# Mutating a helical minibinder against a DUF59 protein

The target was a bacterial DUF59 domain-containing protein. Its binding site consisted mostly of loops, rich in proline and aromatic residues, with a few acidic side chains among them.

Target sequence: MSEEKKSDAQEITVETVREALRAVMDPELHLDVITLGLIESIDLEAEPVDVKMLLTTPFCPYGPWLVQQVKDVAEHACGRAVKVEVLPKQWSPEMMEDPSLLGFF

Starting binder, 90 residues: SNRDRLIFMIDELIEIVKSERIKEKLEELKRAIREEDPDKIDEEKEEVFKDAYNSLKNLPPYERLYLMFQYYRFFIKLMVFLYFLKKANQ

Modelled complex:
Amino acid sequence: MSEEKKSDAQEITVETVREALRAVMDPELHLDVITLGLIESIDLEAEPVDVKMLLTTPFCPYGPWLVQQVKDVAEHACGRAVKVEVLPKQWSPEMMEDPSLLGFF
Amino acid sequence: SNRDRLIFMIDELIEIVKSERIKEKLEELKRAIREEDPDKIDEEKEEVFKDAYNSLKNLPPYERLYLMFQYYRFFIKLMVFLYFLKKANQ
């Protein structure tokens, strides 16, 4: 199956999409959206694929840009259309993998 | 110190914010931070947050964006300071 040139990319899981999303960085905080705890859920069963995320605060000037980056990176990672929803849930540092990464920010 | 950095950031915000109401709430938040009372900081943070967010709606786009950056930097540091302050008090 020479064609498998695409077969390596066909094993798509929530985890592979989350790992791809580590490329999406908040320019002010210099941490990615996964490290910051901003990706609430990824639903690969939905069409388009549904990604629910948070923003750190409504004051984040990068909000629309981050949403678009999440959409673009997730689409590239899964090869399918993605819809991103920003939840009204308030972010807090405890949602991070390691809140101490912002301690000297 | 992070407390001193927050106090400095509040003083900078007070110089650029036009609303006297927000300035007064920033002074109260500064006092809460100096006292290191996490419940009072949390309460005053929410009051400043609400007024600041509502005030942006009335600003020209360039001024709104400028203040969004200043508030973003401040509230992130404040939330992290509050998180570790609460953790230290456990």

Binder helices 3 and 4 surrounded target F59. Helix 4 also ran past target E28 and P61, then along W91, P93 and the tail ending at F105. All structures and binding effects here were computed, and experiments might show something different.

## Variant 1: Y71A, R73Q, K77A

In the starting binder, Y71 lay against target F59, R73 formed a salt bridge with target E28, and K77 touched target F105. Computed binding went down sharply. A71 still reached F59, but Q73 and A77 only grazed their partners. Losing the charge pair and side-chain bulk probably both mattered.

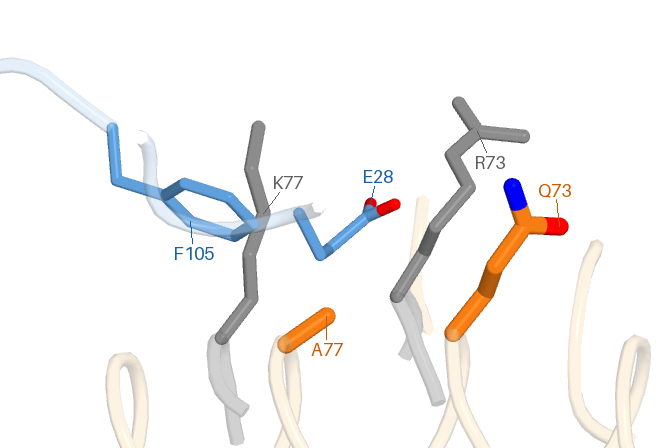
K77A and R73Q beside target E28 and F105, with old side chains gray, new ones orange and target residues blue. The close-ups each come from a single predicted structure, whose polar contacts are dashed; a bond that most other predictions lack is treated as absent in the text.

## Variant 2: F49Y, K77L, F84Y

Binder F49 contacted target P58 and F59, K77 met F105, and F84 rested on P99 and S100. This variant was a much poorer predicted binder than the start. Y49 added target Q90 and L77 kept F105, but Y84 made only glancing contacts, and binder Y72 lost its hydrogen bond to target T56. The added hydroxyls may have suited these largely nonpolar surfaces poorly.

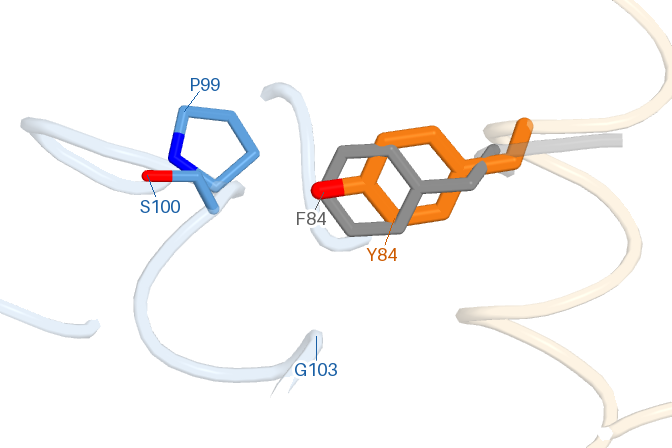
F84Y near target P99, S100 and G103.

## Variant 3: F49V, A52V, F84L

Binder F49 and A52 both touched target F59, while F84 covered P99 and S100. The mutations were expected to hurt, so the start remained the running best. Both valines kept their contacts, but L84 lost its hold, and binder Y53 and Y72 came away from F59, suggesting a disturbed fit around that ring.

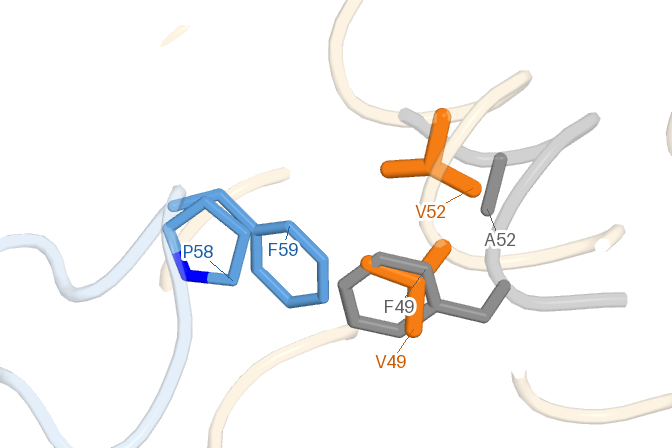
F49V and A52V beside target P58 and F59.

## Variant 4: Y53F, Y72H, F84K

Binder Y53 touched target P58 and F59, Y72 hydrogen-bonded to target D26 and T56, and F84 met P99 and S100. Computed binding went up, and this variant became the running best.

F53 kept P58. H72 sat among target E28, F59, C60 and P61 and hydrogen-bonded to T57, while K84 bonded to the backbone of target L102. A compact polar ring may fit between these loops better than tyrosine, although no one mutation could be given the credit.

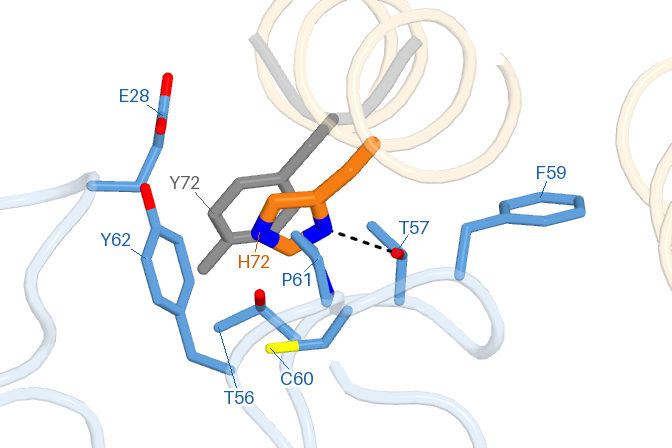
Y72H among target E28, T56, T57, F59, C60 and P61.

## Variant 5: L65W, R73Y, K77F

Binder L65 grazed target P61, R73 paired with E28, and K77 lay against F105. The variant was predicted to bind more weakly than the running best. The new rings all contacted those same partners, and F77 also reached target F104. Their packing apparently did not make up for the lost salt bridge.

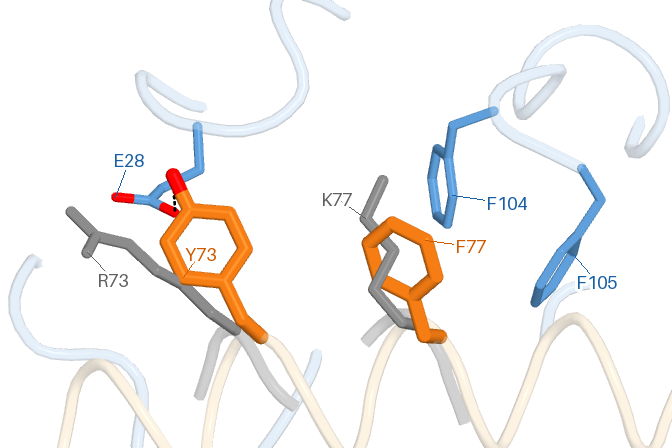
K77F and R73Y with target E28, F104 and F105.

## Variant 6: M9F, F53M, F69W

Binder M9 touched target F105, F53 touched P58, and F69 covered P61 and Y62. Predicted binding was essentially unchanged, and the mutations were not kept. F9 lost F105, M53 added target F59, and W69 retained its partners, so gains and losses may have cancelled.

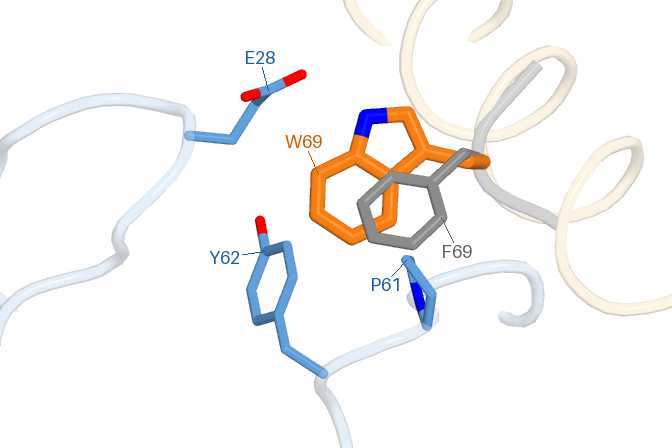
F69W near target E28, P61 and Y62.

## Variant 7: E46D

Binder E46, on helix 3, only brushed target Q90. Shortening it left computed binding level, and E46 stayed. D46 kept the charge but made no consistent contact, suggesting that the touch on Q90 contributed little.

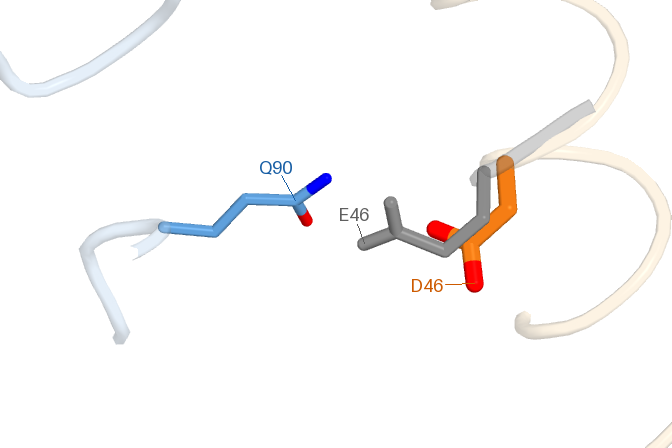
E46D near target Q90.

## Variant 8: R5L, A52F, L65V

Binder R5 rested on target F105, A52 faced F59, and L65 skimmed P61. The result was a poorer predicted binder. L5 and V65 made no lasting contact, and binder N2 and M9 left the target's tail. F52 touched F59 but binder L56 no longer did, perhaps because the new ring displaced it.

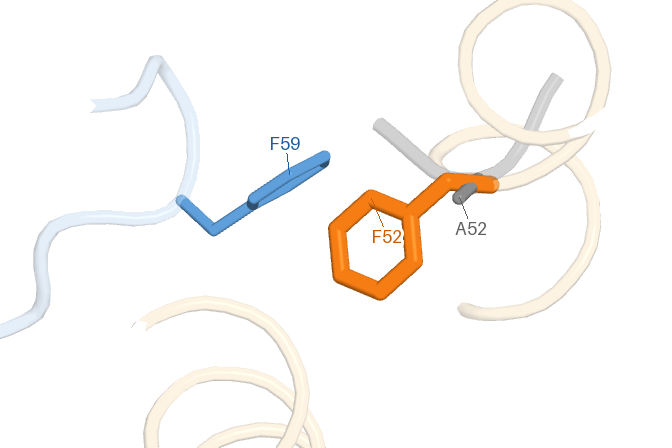
A52F beside target F59.

## Variant 9: E20K

Binder E20 sat on helix 2, away from the target. Reversing its charge made no appreciable difference to predicted binding and was not carried forward. K20 also stayed clear of the interface. Binder R5 and M9 lost target F105, hinting that those contacts were dispensable.

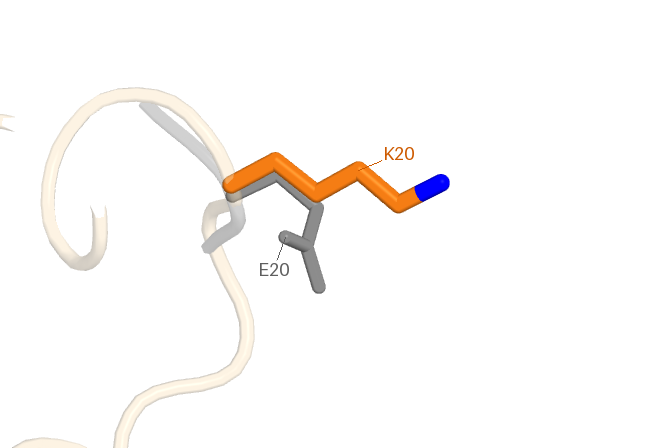
E20K, with no target residue close enough to draw.

## Variant 10: L6R

Binder L6 made marginal contact with target F105. Computed binding held steady with arginine, and the running best stood. R6 found no stable partner. Helix 1 lost contacts with the target's tail while binder V80 and K84 gained some, possibly an even trade.

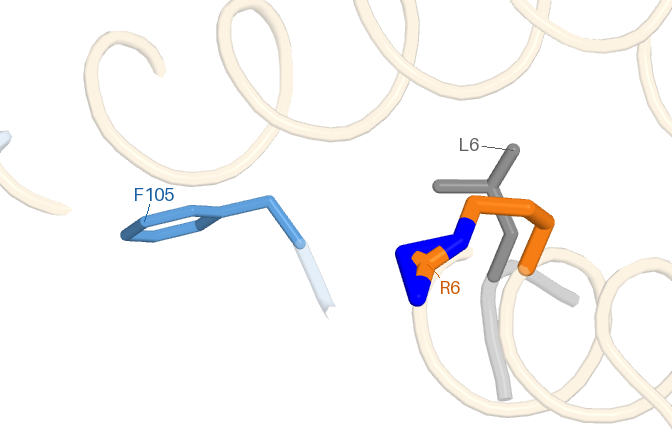
L6R near target F105.

## Variant 11: Y83H

Binder Y83 lay across target P93, E94 and P99. The mutation was expected neither to help nor to hurt, and tyrosine was retained. H83 touched the same residues, so a smaller ring seemed sufficient for this patch.

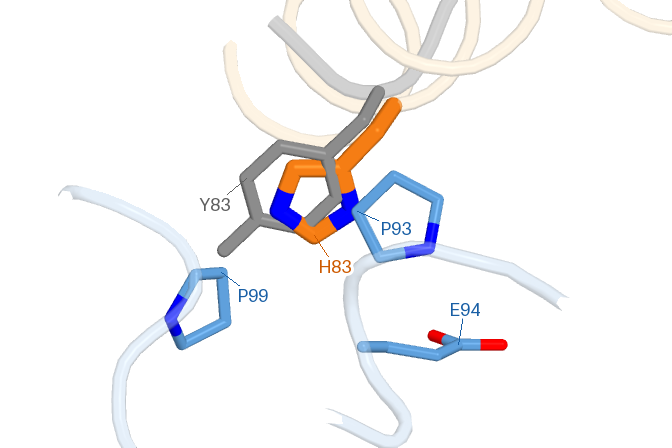
Y83H against target P93, E94 and P99.

## Variant 12: F49Y, F53L, H72L

Binder F49 contacted target P58, F59 and Q90, F53 met P58, and H72 hydrogen-bonded to T57. This variant was predicted to bind far more weakly. Y49 and L53 kept their partners, but L72 lost target P61 and had no side-chain group to bond with T57. That was a plausible cause, though F49Y had also featured in an earlier large drop.

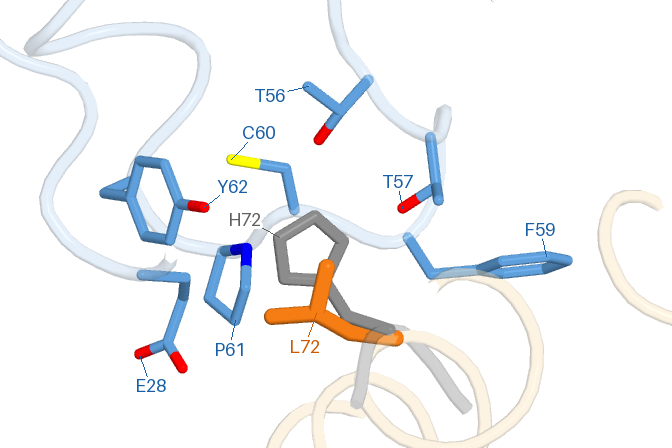
H72L among target E28, T57, F59, C60 and P61.

## Variant 13: A52M, V80M, K84W

Binder A52 touched target F59, V80 touched L102, and K84 bonded to the L102 backbone. Computed binding stayed about the same, and none of the mutations was adopted. M52 kept F59, M80 added target F104, and W84 rested on S100. Extra packing may have offset the missing hydrogen bond.

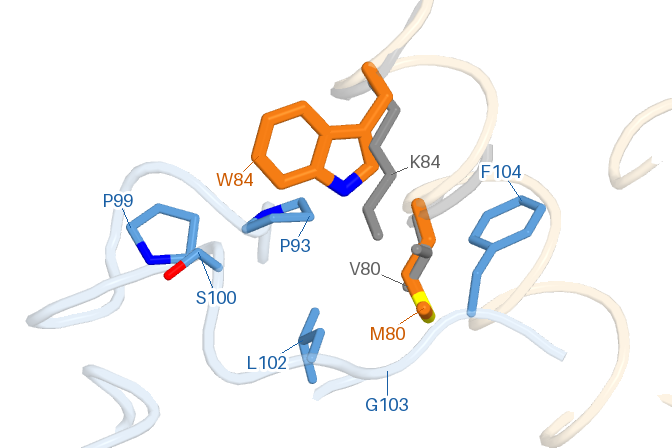
V80M and K84W near target S100, L102 and F104.

## Variant 14: L65E, H72D, K84N

Binder L65 lay at the edge of target P61, while H72 and K84 hydrogen-bonded to target T57 and L102, respectively. Computed binding went down. E65 and N84 had no persistent partners. D72 kept the T57 bond but placed a negative charge near target E28, and the salt bridge from binder R73 disappeared. Repulsion was a likely contributor.

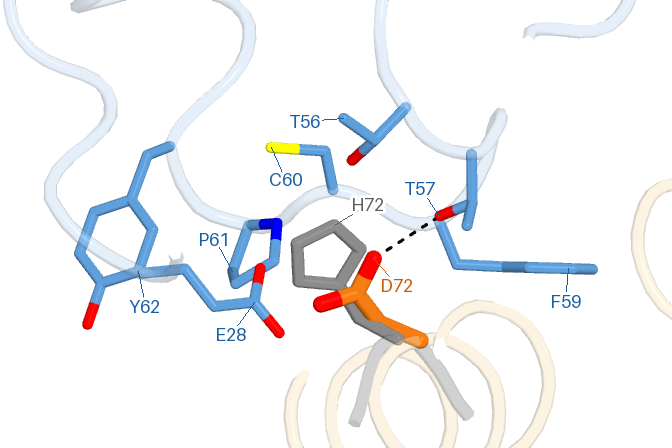
H72D near target E28, T57, F59 and P61.

## Variant 15: F49I

Binder F49 spanned target P58, F59 and Q90. With isoleucine there, the design was predicted to bind more tightly and became the running best. I49 touched only F59. Binder I76 gained target T56, while binder M68 drew back from F59 and P61. A smaller, branched side chain may have let the helices settle differently, but the contacts alone did not explain the gain.

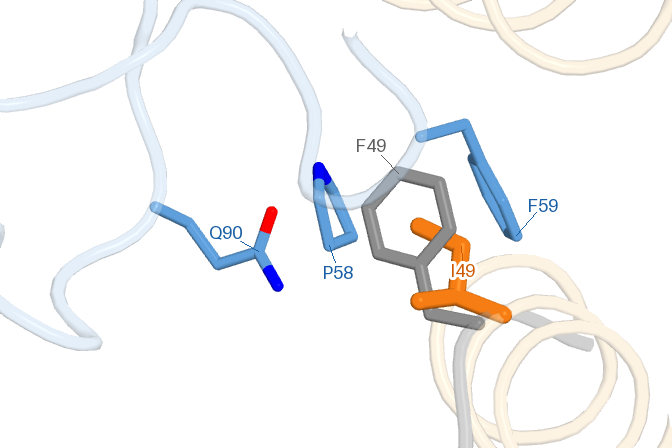
F49I beside target P58, F59 and Q90.

## Variant 16: M68W, F69I, Y83N

Binder M68 lightly touched target F59, C60 and P61, F69 covered P61 and Y62, and Y83 lay on P93, E94 and P99. Together the mutations were expected to hurt greatly. The binder could not be placed reliably, so new contacts could not be read. Crowding at 68 and the loss of rings facing prolines were possible causes.

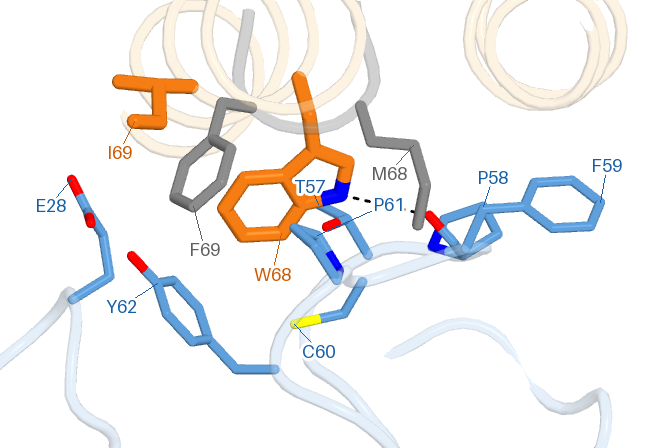
M68W and F69I near target F59, C60, P61 and Y62.

## Variant 17: M68F, H72F, K77L

Binder M68 skirted the target's F59 loop, H72 bonded to T57, and K77 lay along F104 and F105. Computed binding went down steeply, again with no trustworthy bound arrangement. Phenylalanine cannot make histidine's hydrogen bond, which may have contributed, but the other mutations could equally have mattered.

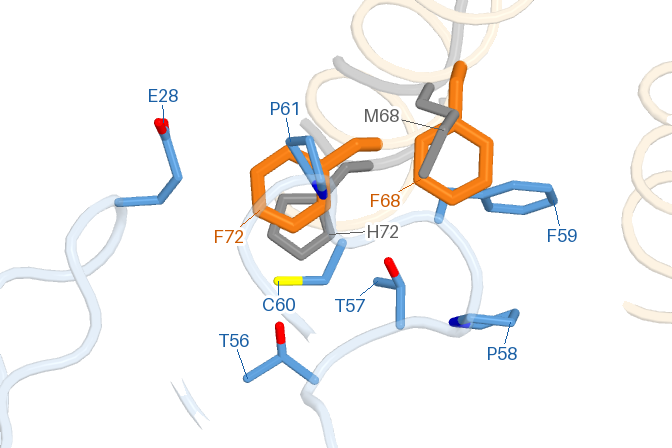
H72F and M68F near target E28, T57, F59 and P61.

## Variant 18: L82I

Binder L82 belonged to helix 4 but did not consistently touch the target. The variant was a comparable predicted binder and was not kept. I82 also stayed out of contact, which probably explained why this conservative swap was neutral.

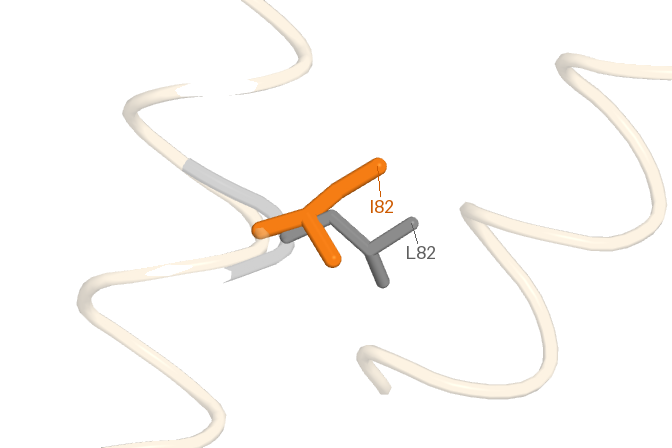
L82I, with no target residue within drawing range.

## Variant 19: I41L

Binder I41, on helix 3, lay outside the interface. Computed binding was about level, leaving the running best in place. L41 did not engage the target either, and contacts shifted around target F59 and F105 without evident benefit.

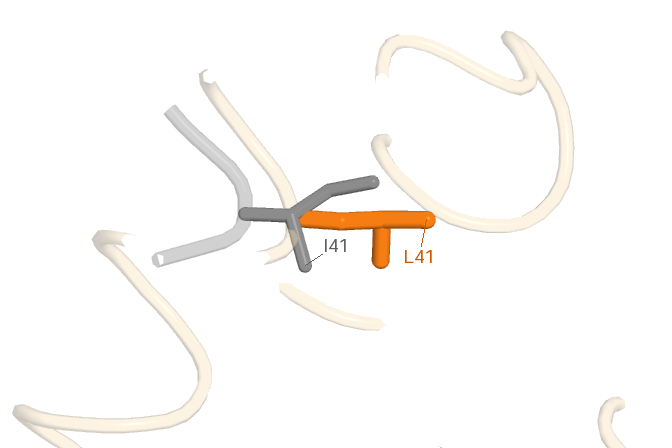
I41L, with no target residue near enough to show.

## The final design

The overall best was variant 15, carrying F49I, Y53F, Y72H and F84K. It was predicted to bind far more tightly than the start, and its interface was modelled with confidence.

Final sequence: SNRDRLIFMIDELIEIVKSERIKEKLEELKRAIREEDPDKIDEEKEEVIKDAFNSLKNLPPYERLYLMFQYHRFFIKLMVFLYKLKKANQ

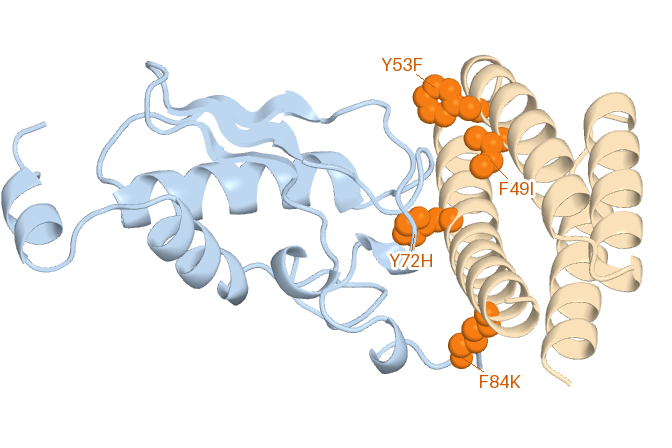
The final complex, with the target pale blue, the binder pale orange and side chains that differ from the start as orange spheres.

## What this target wants from a binder

The predictions favored a hydrophobic enclosure for target F59, built from binder I49, A52, F53, L56, Y71 and F75. Isoleucine in place of phenylalanine at 49 was the only gain traced to a single mutation. Tyrosine and valine there appeared only in poorer combinations.

Beside that enclosure, they favored histidine at binder position 72, hydrogen-bonded to target T57, and arginine at 73, paired with target E28. Binder rings at 69 and 83 covered proline-containing patches, with tryptophan and histidine tolerated, respectively. Nonpolar I76, M79 and V80 continued the binder's surface, and K77 lay against target F104 and F105. Helix 1 contacts and position 84 appeared more forgiving.

The predictions argued against nonpolar or acidic residues at 72, replacement of R73 or K77, and aromatic bulk at 68. Each of these cautions came from combined mutations, so their individual costs remained uncertain.